The target is a bacterial protein of the gamma-glutamylcyclotransferase family, possibly just one domain of it. The site of interest spans helices and loops and mixes aromatic and aliphatic side chains with acidic ones.

Target sequence: MFVYGTLRAGGANHYLLAGQTLVGSARTEPAFEFASLGAYPAMALGGRTSVIGEVYAVDAAGLAKLDWLEGHPEYYRRTPIRLDSGDDVLAYLLSPELIEGHSRIPNGDWMDVQQCEEE

Starting design, a 63-residue helical minibinder: QSFSELSRSDRFEMMYRIRTVAAAAEFILEEGAEDDEELMRILREYIKDLIKFMKKVFAKLNQ

Predicted starting complex, target first:
Amino acid sequence: MFVYGTLRAGGANHYLLAGQTLVGSARTEPAFEFASLGAYPAMALGGRTSVIGEVYAVDAAGLAKLDWLEGHPEYYRRTPIRLDSGDDVLAYLLSPELIEGHSRIPNGDWMDVQQCEEE
Amino acid sequence: QSFSELSRSDRFEMMYRIRTVAAAAEFILEEGAEDDEELMRILREYIKDLIKFMKKVFAKLNQ
């Protein structure tokens, strides 16, 4: 599972990955839209942003908790994506229509945006 | 004014914010993590954010 927002290390939802195995840091192909929804970000298909995140090996119980939190498949949809390494992983994506009108994060790093909103 | 007048985006965001509160509270109760100060801080911030969002949405419904 590629995580790019609140599930990343230092993110507010990272505690849900307790007991799951960190594979490593990663960056996607430059093939996405990346937007801030205020308190959390969203990746969508299309665009030219390379998104920064982390990959976790998540067991079935962990996946069920993440799917519930993300509202899969009605809100975020668990979707195969390609990293810049060429590896295919799963990530939670929103439809492009749900990020329409929201501010983009062209450097692909949610932690820069979240750091400004902490207080 | 009714919930059916909320945008699809607002309905999804409300449900997501409810889920963030519920997930944190469930984890704390099930794992006995009431003494984890960082998790308690996270839960309190999520509650504040949900309340703020609900007040914003309810103001729209009362127009």

Each step makes one or more swaps in the parent, the best design so far. Every structure is computed and every binding verdict is a prediction drawn from a modelled interface, so nothing here is measured.

## Step 1: Positions 19 and 24

In the binder's first helix, R19 hydrogen-bonds to the backbone of target W68 and lies against W68, L69 and G71. The backbone of binder A24 bonds to target Y15. Good or bad for binding: R19→K + A24→P?

Prediction: Very bad. The model no longer places the binder with confidence. Proline lacks a backbone NH and may distort the helix, but the lysine could share the blame.

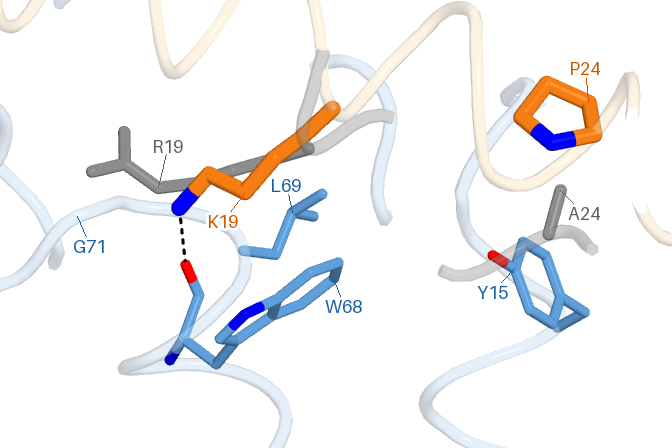
R19→K + A24→P, with old side chains in gray, new ones in orange, and target Y15, W68, L69 and G71 in blue. In every panel, a dashed line is a polar contact in that particular model; only those that persist from model to model count as bonds in the text.

## Step 2: Position 16

Binder Y16, in the first helix, rests against target Y40, E70 and Y75. Does Y16→R weaken the interaction?

Prediction: No, it tightens greatly, and this design becomes the parent. R16 forms a salt bridge with target E70 and contacts Y40, L69 and Y75. Binder E13 also gains contact with target L37 and a hydrogen bond to H102, while binder R17 bonds to the backbone of target L37. Arginine probably suits this spot by reaching between tyrosines to offer the acid a positive charge.

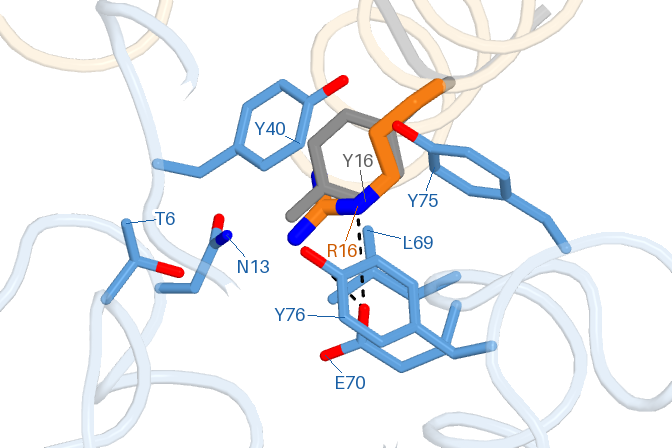
Y16→R among target Y40, L69, E70 and Y75.

## Step 3: Positions 13 and 23

On the first helix, binder E13 touches target L37 and bonds to H102, and binder A23 makes a backbone hydrogen bond to target Y15. Would the E13→Q + A23→L variant bind less or more avidly than the parent?

Prediction: About equally avidly, so the parent stays. L23 reaches target L16, K65, W68 and L69, but Q13 only grazes the surface and binder A22 leaves target W68. Gains and losses may cancel.

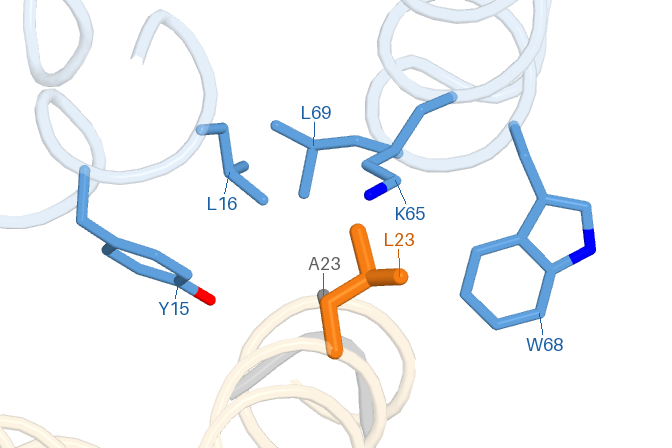
A23→L beside target Y15, L16, K65, W68 and L69.

## Step 4: Position 12

Binder F12, in the first helix, nestles against target E74, Y75 and L98. Would you expect F12→G to loosen the binder's hold?

Prediction: Yes, severely. G12 scarcely meets target Y75, and binder R16 loses target L69. Removing the ring likely uncovers a hydrophobic patch, and glycine may also destabilize the helix.

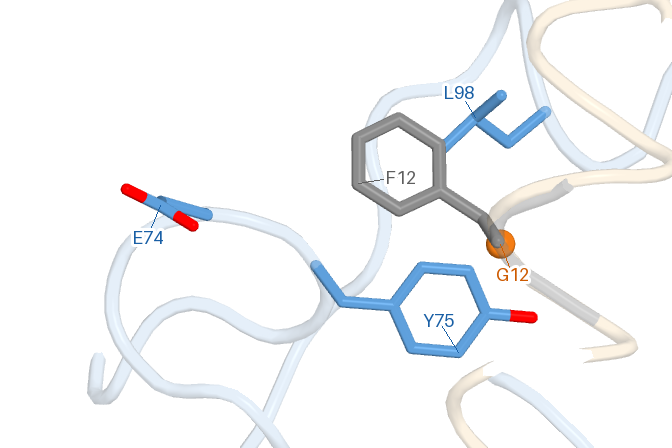
F12→G facing target E74, Y75 and L98.

## Step 5: Positions 16 and 23

Binder R16 pairs with target E70, and the backbone of binder A23 bonds to target Y15. Relative to the parent, would R16→K + A23→Y raise or lower binding?

Prediction: Lower it sharply, most likely. K16 keeps the salt bridge but loses target L69. Y23 adds contacts with target L16, K65, W68 and L69, as binder A22 loses W68. Lysine may be a poor substitute for arginine's broad, flat tip, or tyrosine may be too bulky; the pair cannot tell us which.

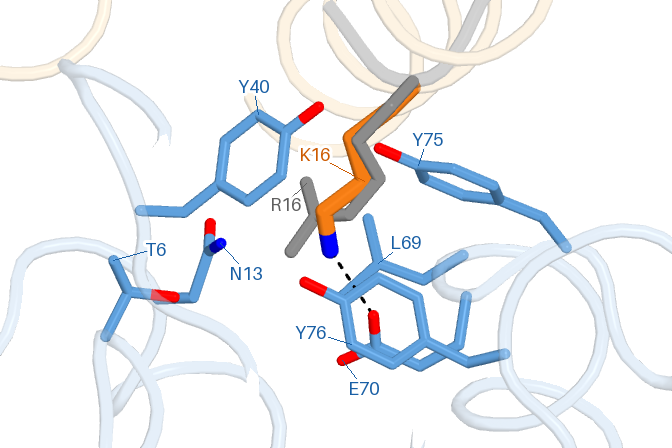
R16→K among target Y40, L69, E70 and Y75.

## Step 6: Position 12

The ring of binder F12 covers target E74, Y75 and L98. Good or bad for binding: F12→Q?

Prediction: Very bad. Q12 bonds to the backbone of target E74 and keeps Y75, but gives up L98. Binder E13 and R17 lose their hydrogen bonds too. A new polar contact apparently cannot repay the loss of the ring.

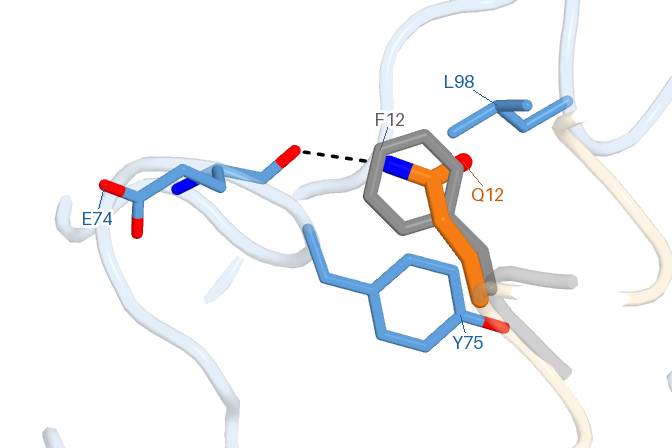
F12→Q beside target E74, Y75 and L98.

## Step 7: Positions 12 and 17

Binder F12 contacts target E74, Y75 and L98, and R17, further along the same helix, bonds to the backbone of target L37. Does F12→H + R17→Q weaken the interaction?

Prediction: No, it is essentially unaffected, and the parent stays. H12 holds on to target Y75 and L98, Q17 makes no lasting contact, and binder E13 shifts its hydrogen bond to target Y40. This suggests that another aromatic ring can serve at 12 and that the R17 bond is dispensable here.

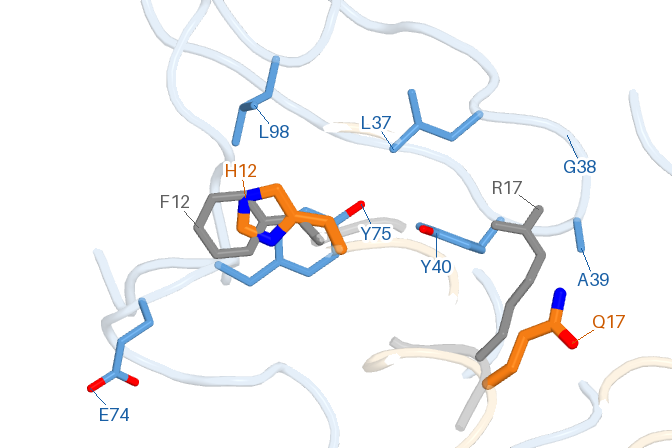
F12→H + R17→Q near target L37, Y40, Y75 and L98.

## Step 8: Positions 9 and 16

Binder S9, early in the first helix, only brushes target L98 and H102, while binder R16 bridges to target E70. Would the S9→L + R16→M variant bind less or more avidly than the parent?

Prediction: Far less avidly. L9 hardly reaches the target, and M16 lies against target E70, Y75 and Y76 with no charge to offer. The missing salt bridge is the likelier cause, though this step does not isolate it.

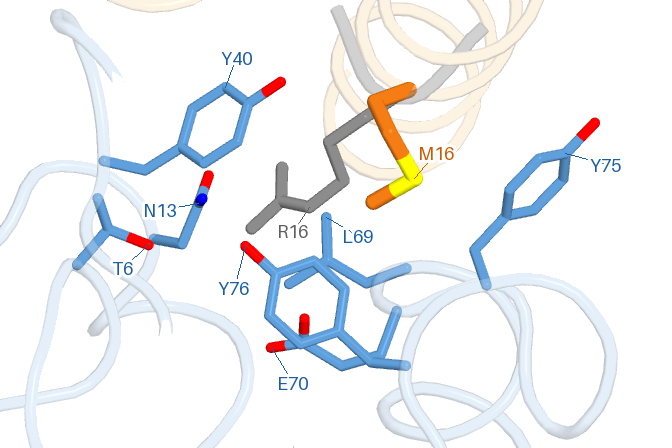
R16→M among target Y40, E70, Y75 and Y76.

## Step 9: Positions 19 and 52

Binder R19 lies on target W68 and L69 and bonds to the W68 backbone. Binder K52, in the second helix, skims target E119. Would you expect R19→K + K52→R to loosen the hold?

Prediction: Yes, it loosens. K19 keeps the same partners, R52 has no stable one, and binder F12 slips off target L98. The contacts at the swapped positions do not explain the decline.

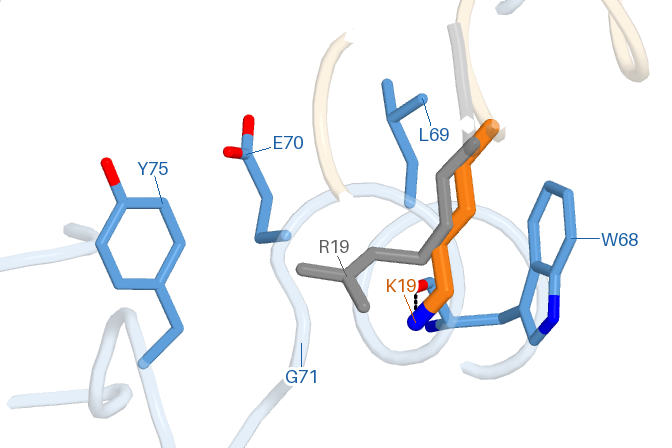
R19→K next to target W68, L69 and G71.

## Step 10: Position 16

Binder R16 touches target Y40, L69 and Y75 and pairs with E70. Relative to the parent, would R16→L raise or lower binding?

Prediction: Most likely lower it, by a wide margin. The leucine meets only target Y40 and Y76, and binder F12 trades target E74 and L98 for Y76 and L94. A shorter, uncharged side chain cannot form the salt bridge and seems to change how the helix sits.

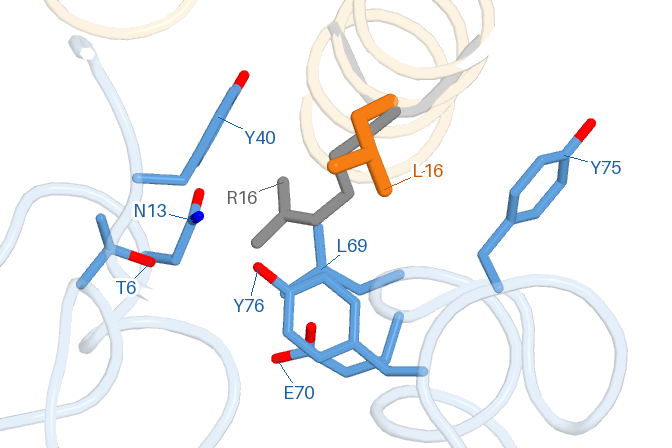
R16→L among target Y40, E70, Y75 and Y76.

## Step 11: Positions 16 and 20

Binder R16 bridges to target E70, while T20, a helical turn away, lightly touches target N13 and L69. Good or bad for binding: R16→Y + T20→Q?

Prediction: Bad. The restored tyrosine contacts target Y40, L69, Y75 and Y76 and hydrogen-bonds to E70, while Q20 stays marginal. Binder E13 and R17 lose the contacts gained in step 2. Broad packing and a neutral hydrogen bond appear to be worth less than the arrangement around arginine, although Q20 may contribute.

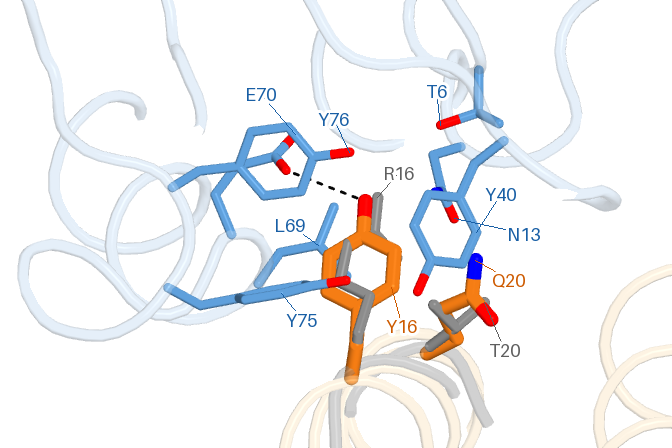
R16→Y + T20→Q near target N13, Y40, L69 and E70.

## Step 12: Position 46

From the second helix, binder Y46 leans on target A12 and N13 and hydrogen-bonds to N13. Does Y46→N weaken the interaction?

Prediction: Yes, greatly. N46 has no consistent contact, and binder E13 loses its bond to target H102. Asparagine can form hydrogen bonds, but is probably too short to span this gap.

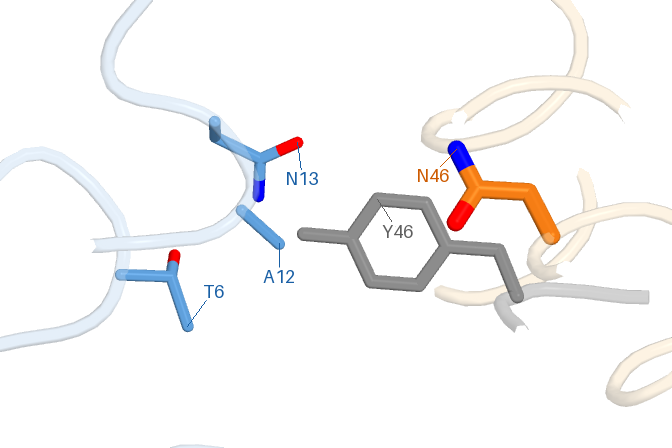
Y46→N opposite target T6, A12 and N13.

## Step 13: Positions 16 and 17

Binder R16 pairs with target E70, and its neighbor R17 bonds to the backbone of target L37. Would the R16→M + R17→V variant bind less or more avidly than the parent?

Prediction: Less avidly. M16 settles against target Y40 and Y76, while V17 finds no regular partner. As in step 8, methionine forfeits the salt bridge, a plausible cause that cannot be separated here from the valine's effect.

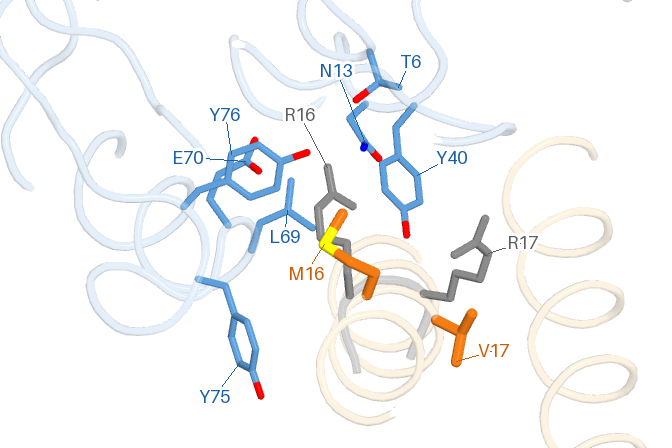
R16→M + R17→V near target Y40, E70 and Y76.

## Step 14: Positions 20 and 39

Binder T20 grazes target N13 and L69, and binder L39, in the second helix, rests on target Y15. Would you expect T20→A + L39→M to loosen the hold?

Prediction: No, it tightens, and both swaps pass into the new parent. A20 just brushes target L69, and M39 still rests on target Y15. Binder R16 gains packing against target E70, as binder R17 does against target Y40. Alanine may let the helix settle, or flexible methionine may fit the ring better, but neither can be credited alone.

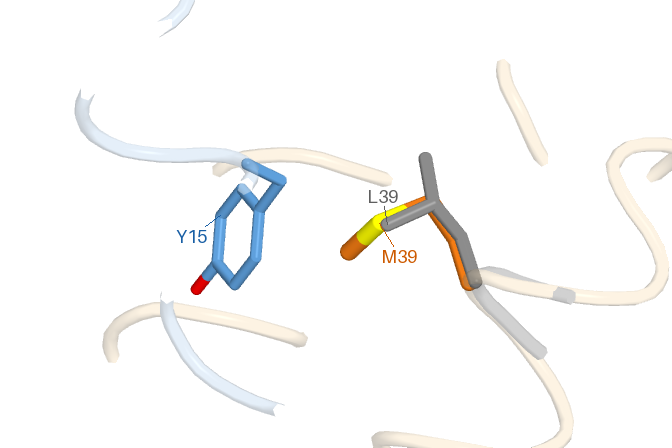
L39→M beside target Y15.

## Step 15: Position 16

Binder R16 now lies against target Y40, L69, E70 and Y75, with its salt bridge intact. Relative to this parent, would R16→V raise or lower binding?

Prediction: Lower it steeply, most likely. V16 retains only target Y40 and Y75, and binder E13 and R17 lose their hydrogen bonds. Valine presumably lacks both the reach and the charge for this pocket.

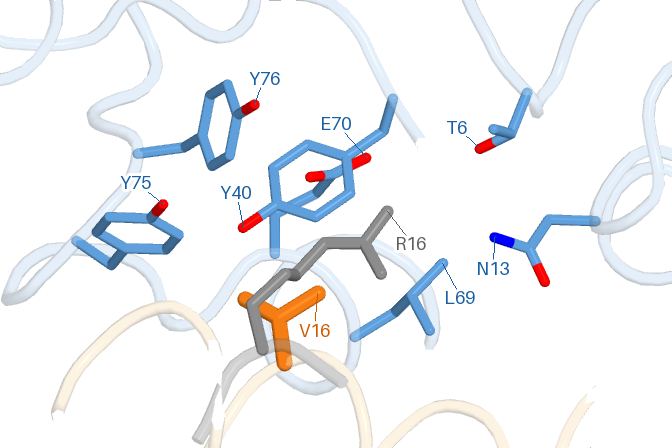
R16→V among target Y40, L69, E70 and Y75.

## Step 16: Positions 12 and 46

Binder F12 covers target E74, Y75 and L98, while binder Y46 engages target A12 and N13. Good or bad for binding: F12→L + Y46→N?

Prediction: Bad. L12 keeps target E74 and Y75 but misses L98, and N46 hardly reaches target N13. Step 12 suggests that the asparagine could account for the loss. The drop is smaller here, but the parent differs, so leucine is not shown to help.

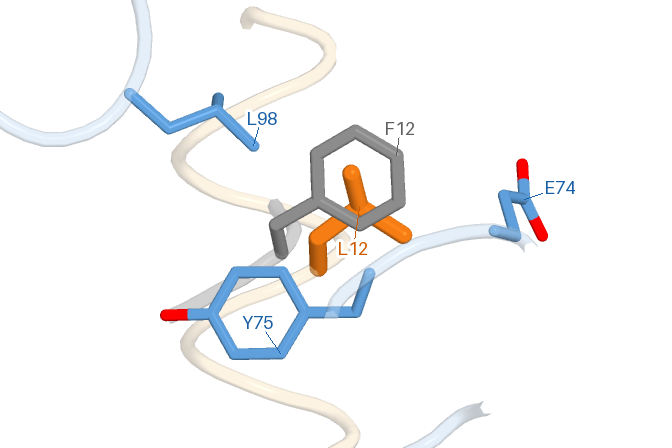
F12→L facing target E74, Y75 and L98.

## Step 17: Position 16

Binder R16 runs past target Y40, L69 and Y75 to pair with E70. Does R16→I weaken the interaction?

Prediction: Yes, greatly. I16 touches only target Y40 and Y76, and binder E13 loses target L37 and H102. Binder R8 gains a salt bridge to target E97, which apparently cannot replace the one lost among the tyrosines.

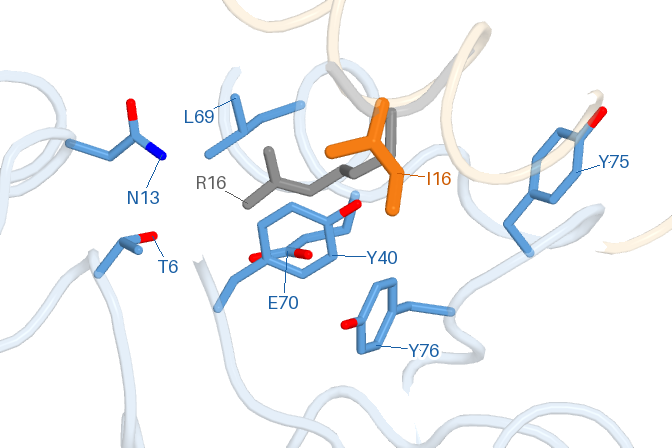
R16→I among target Y40, E70, Y75 and Y76.

## Step 18: Positions 9 and 19

Binder S9 skims target L98, while binder R19 lies across target W68 and L69 and bonds to the W68 backbone. Would the S9→A + R19→M variant bind less or more avidly than the parent?

Prediction: Far less avidly. No reliable docked arrangement emerges, so there are no new contacts to read. Methionine's side chain cannot donate arginine's hydrogen bond, making it the stronger suspect, but S9→A is not ruled out.

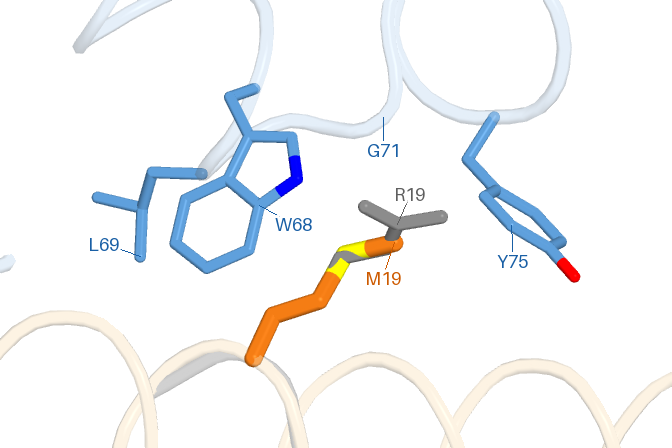
R19→M near target W68, L69, G71 and Y75.

## What this target wants

The best design comes from step 14. It carries Y16→R + T20→A + L39→M, has a confidently modelled interface, and is predicted to bind far better than the start.

Final sequence: QSFSELSRSDRFEMMRRIRAVAAAAEFILEEGAEDDEEMMRILREYIKDLIKFMKKVFAKLNQ

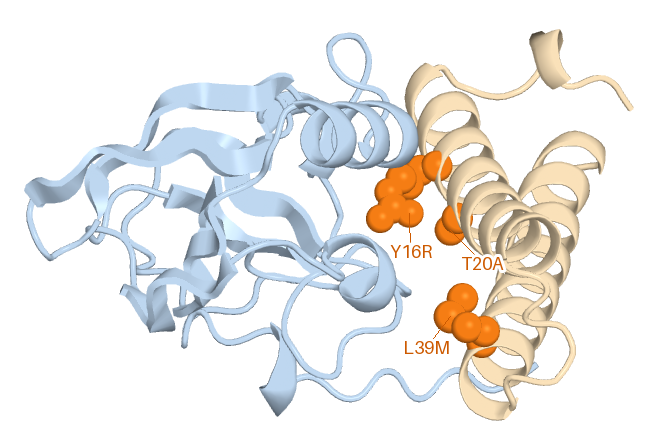
The final complex, with the target in pale blue, the binder in pale orange, and side chains that differ from the start as orange spheres.

Above all, the predictions favor arginine at binder position 16, where a long, positive side chain meets target E70 amid Y40 and Y75. They also favor an aromatic ring at binder position 12, against target Y75 and L98, and tyrosine at binder position 46, reaching target A12 and N13. Binder R19 looks worth keeping beside target W68, although it is only ever changed alongside another residue. Around target Y15, the best model uses backbone bonds from binder A23 and A24 and hydrophobic packing from F27 and M39, with M39 and the small A20 supported only as a pair.

The predictions disfavor aliphatic residues or tyrosine at binder position 16, glycine or glutamine at 12, and asparagine at 46. Lysine at 16 or 19, methionine at 19 and proline at 24 are suspect on the evidence of paired swaps, and neither variant with extra bulk at 23 improves predicted binding, despite the added contacts.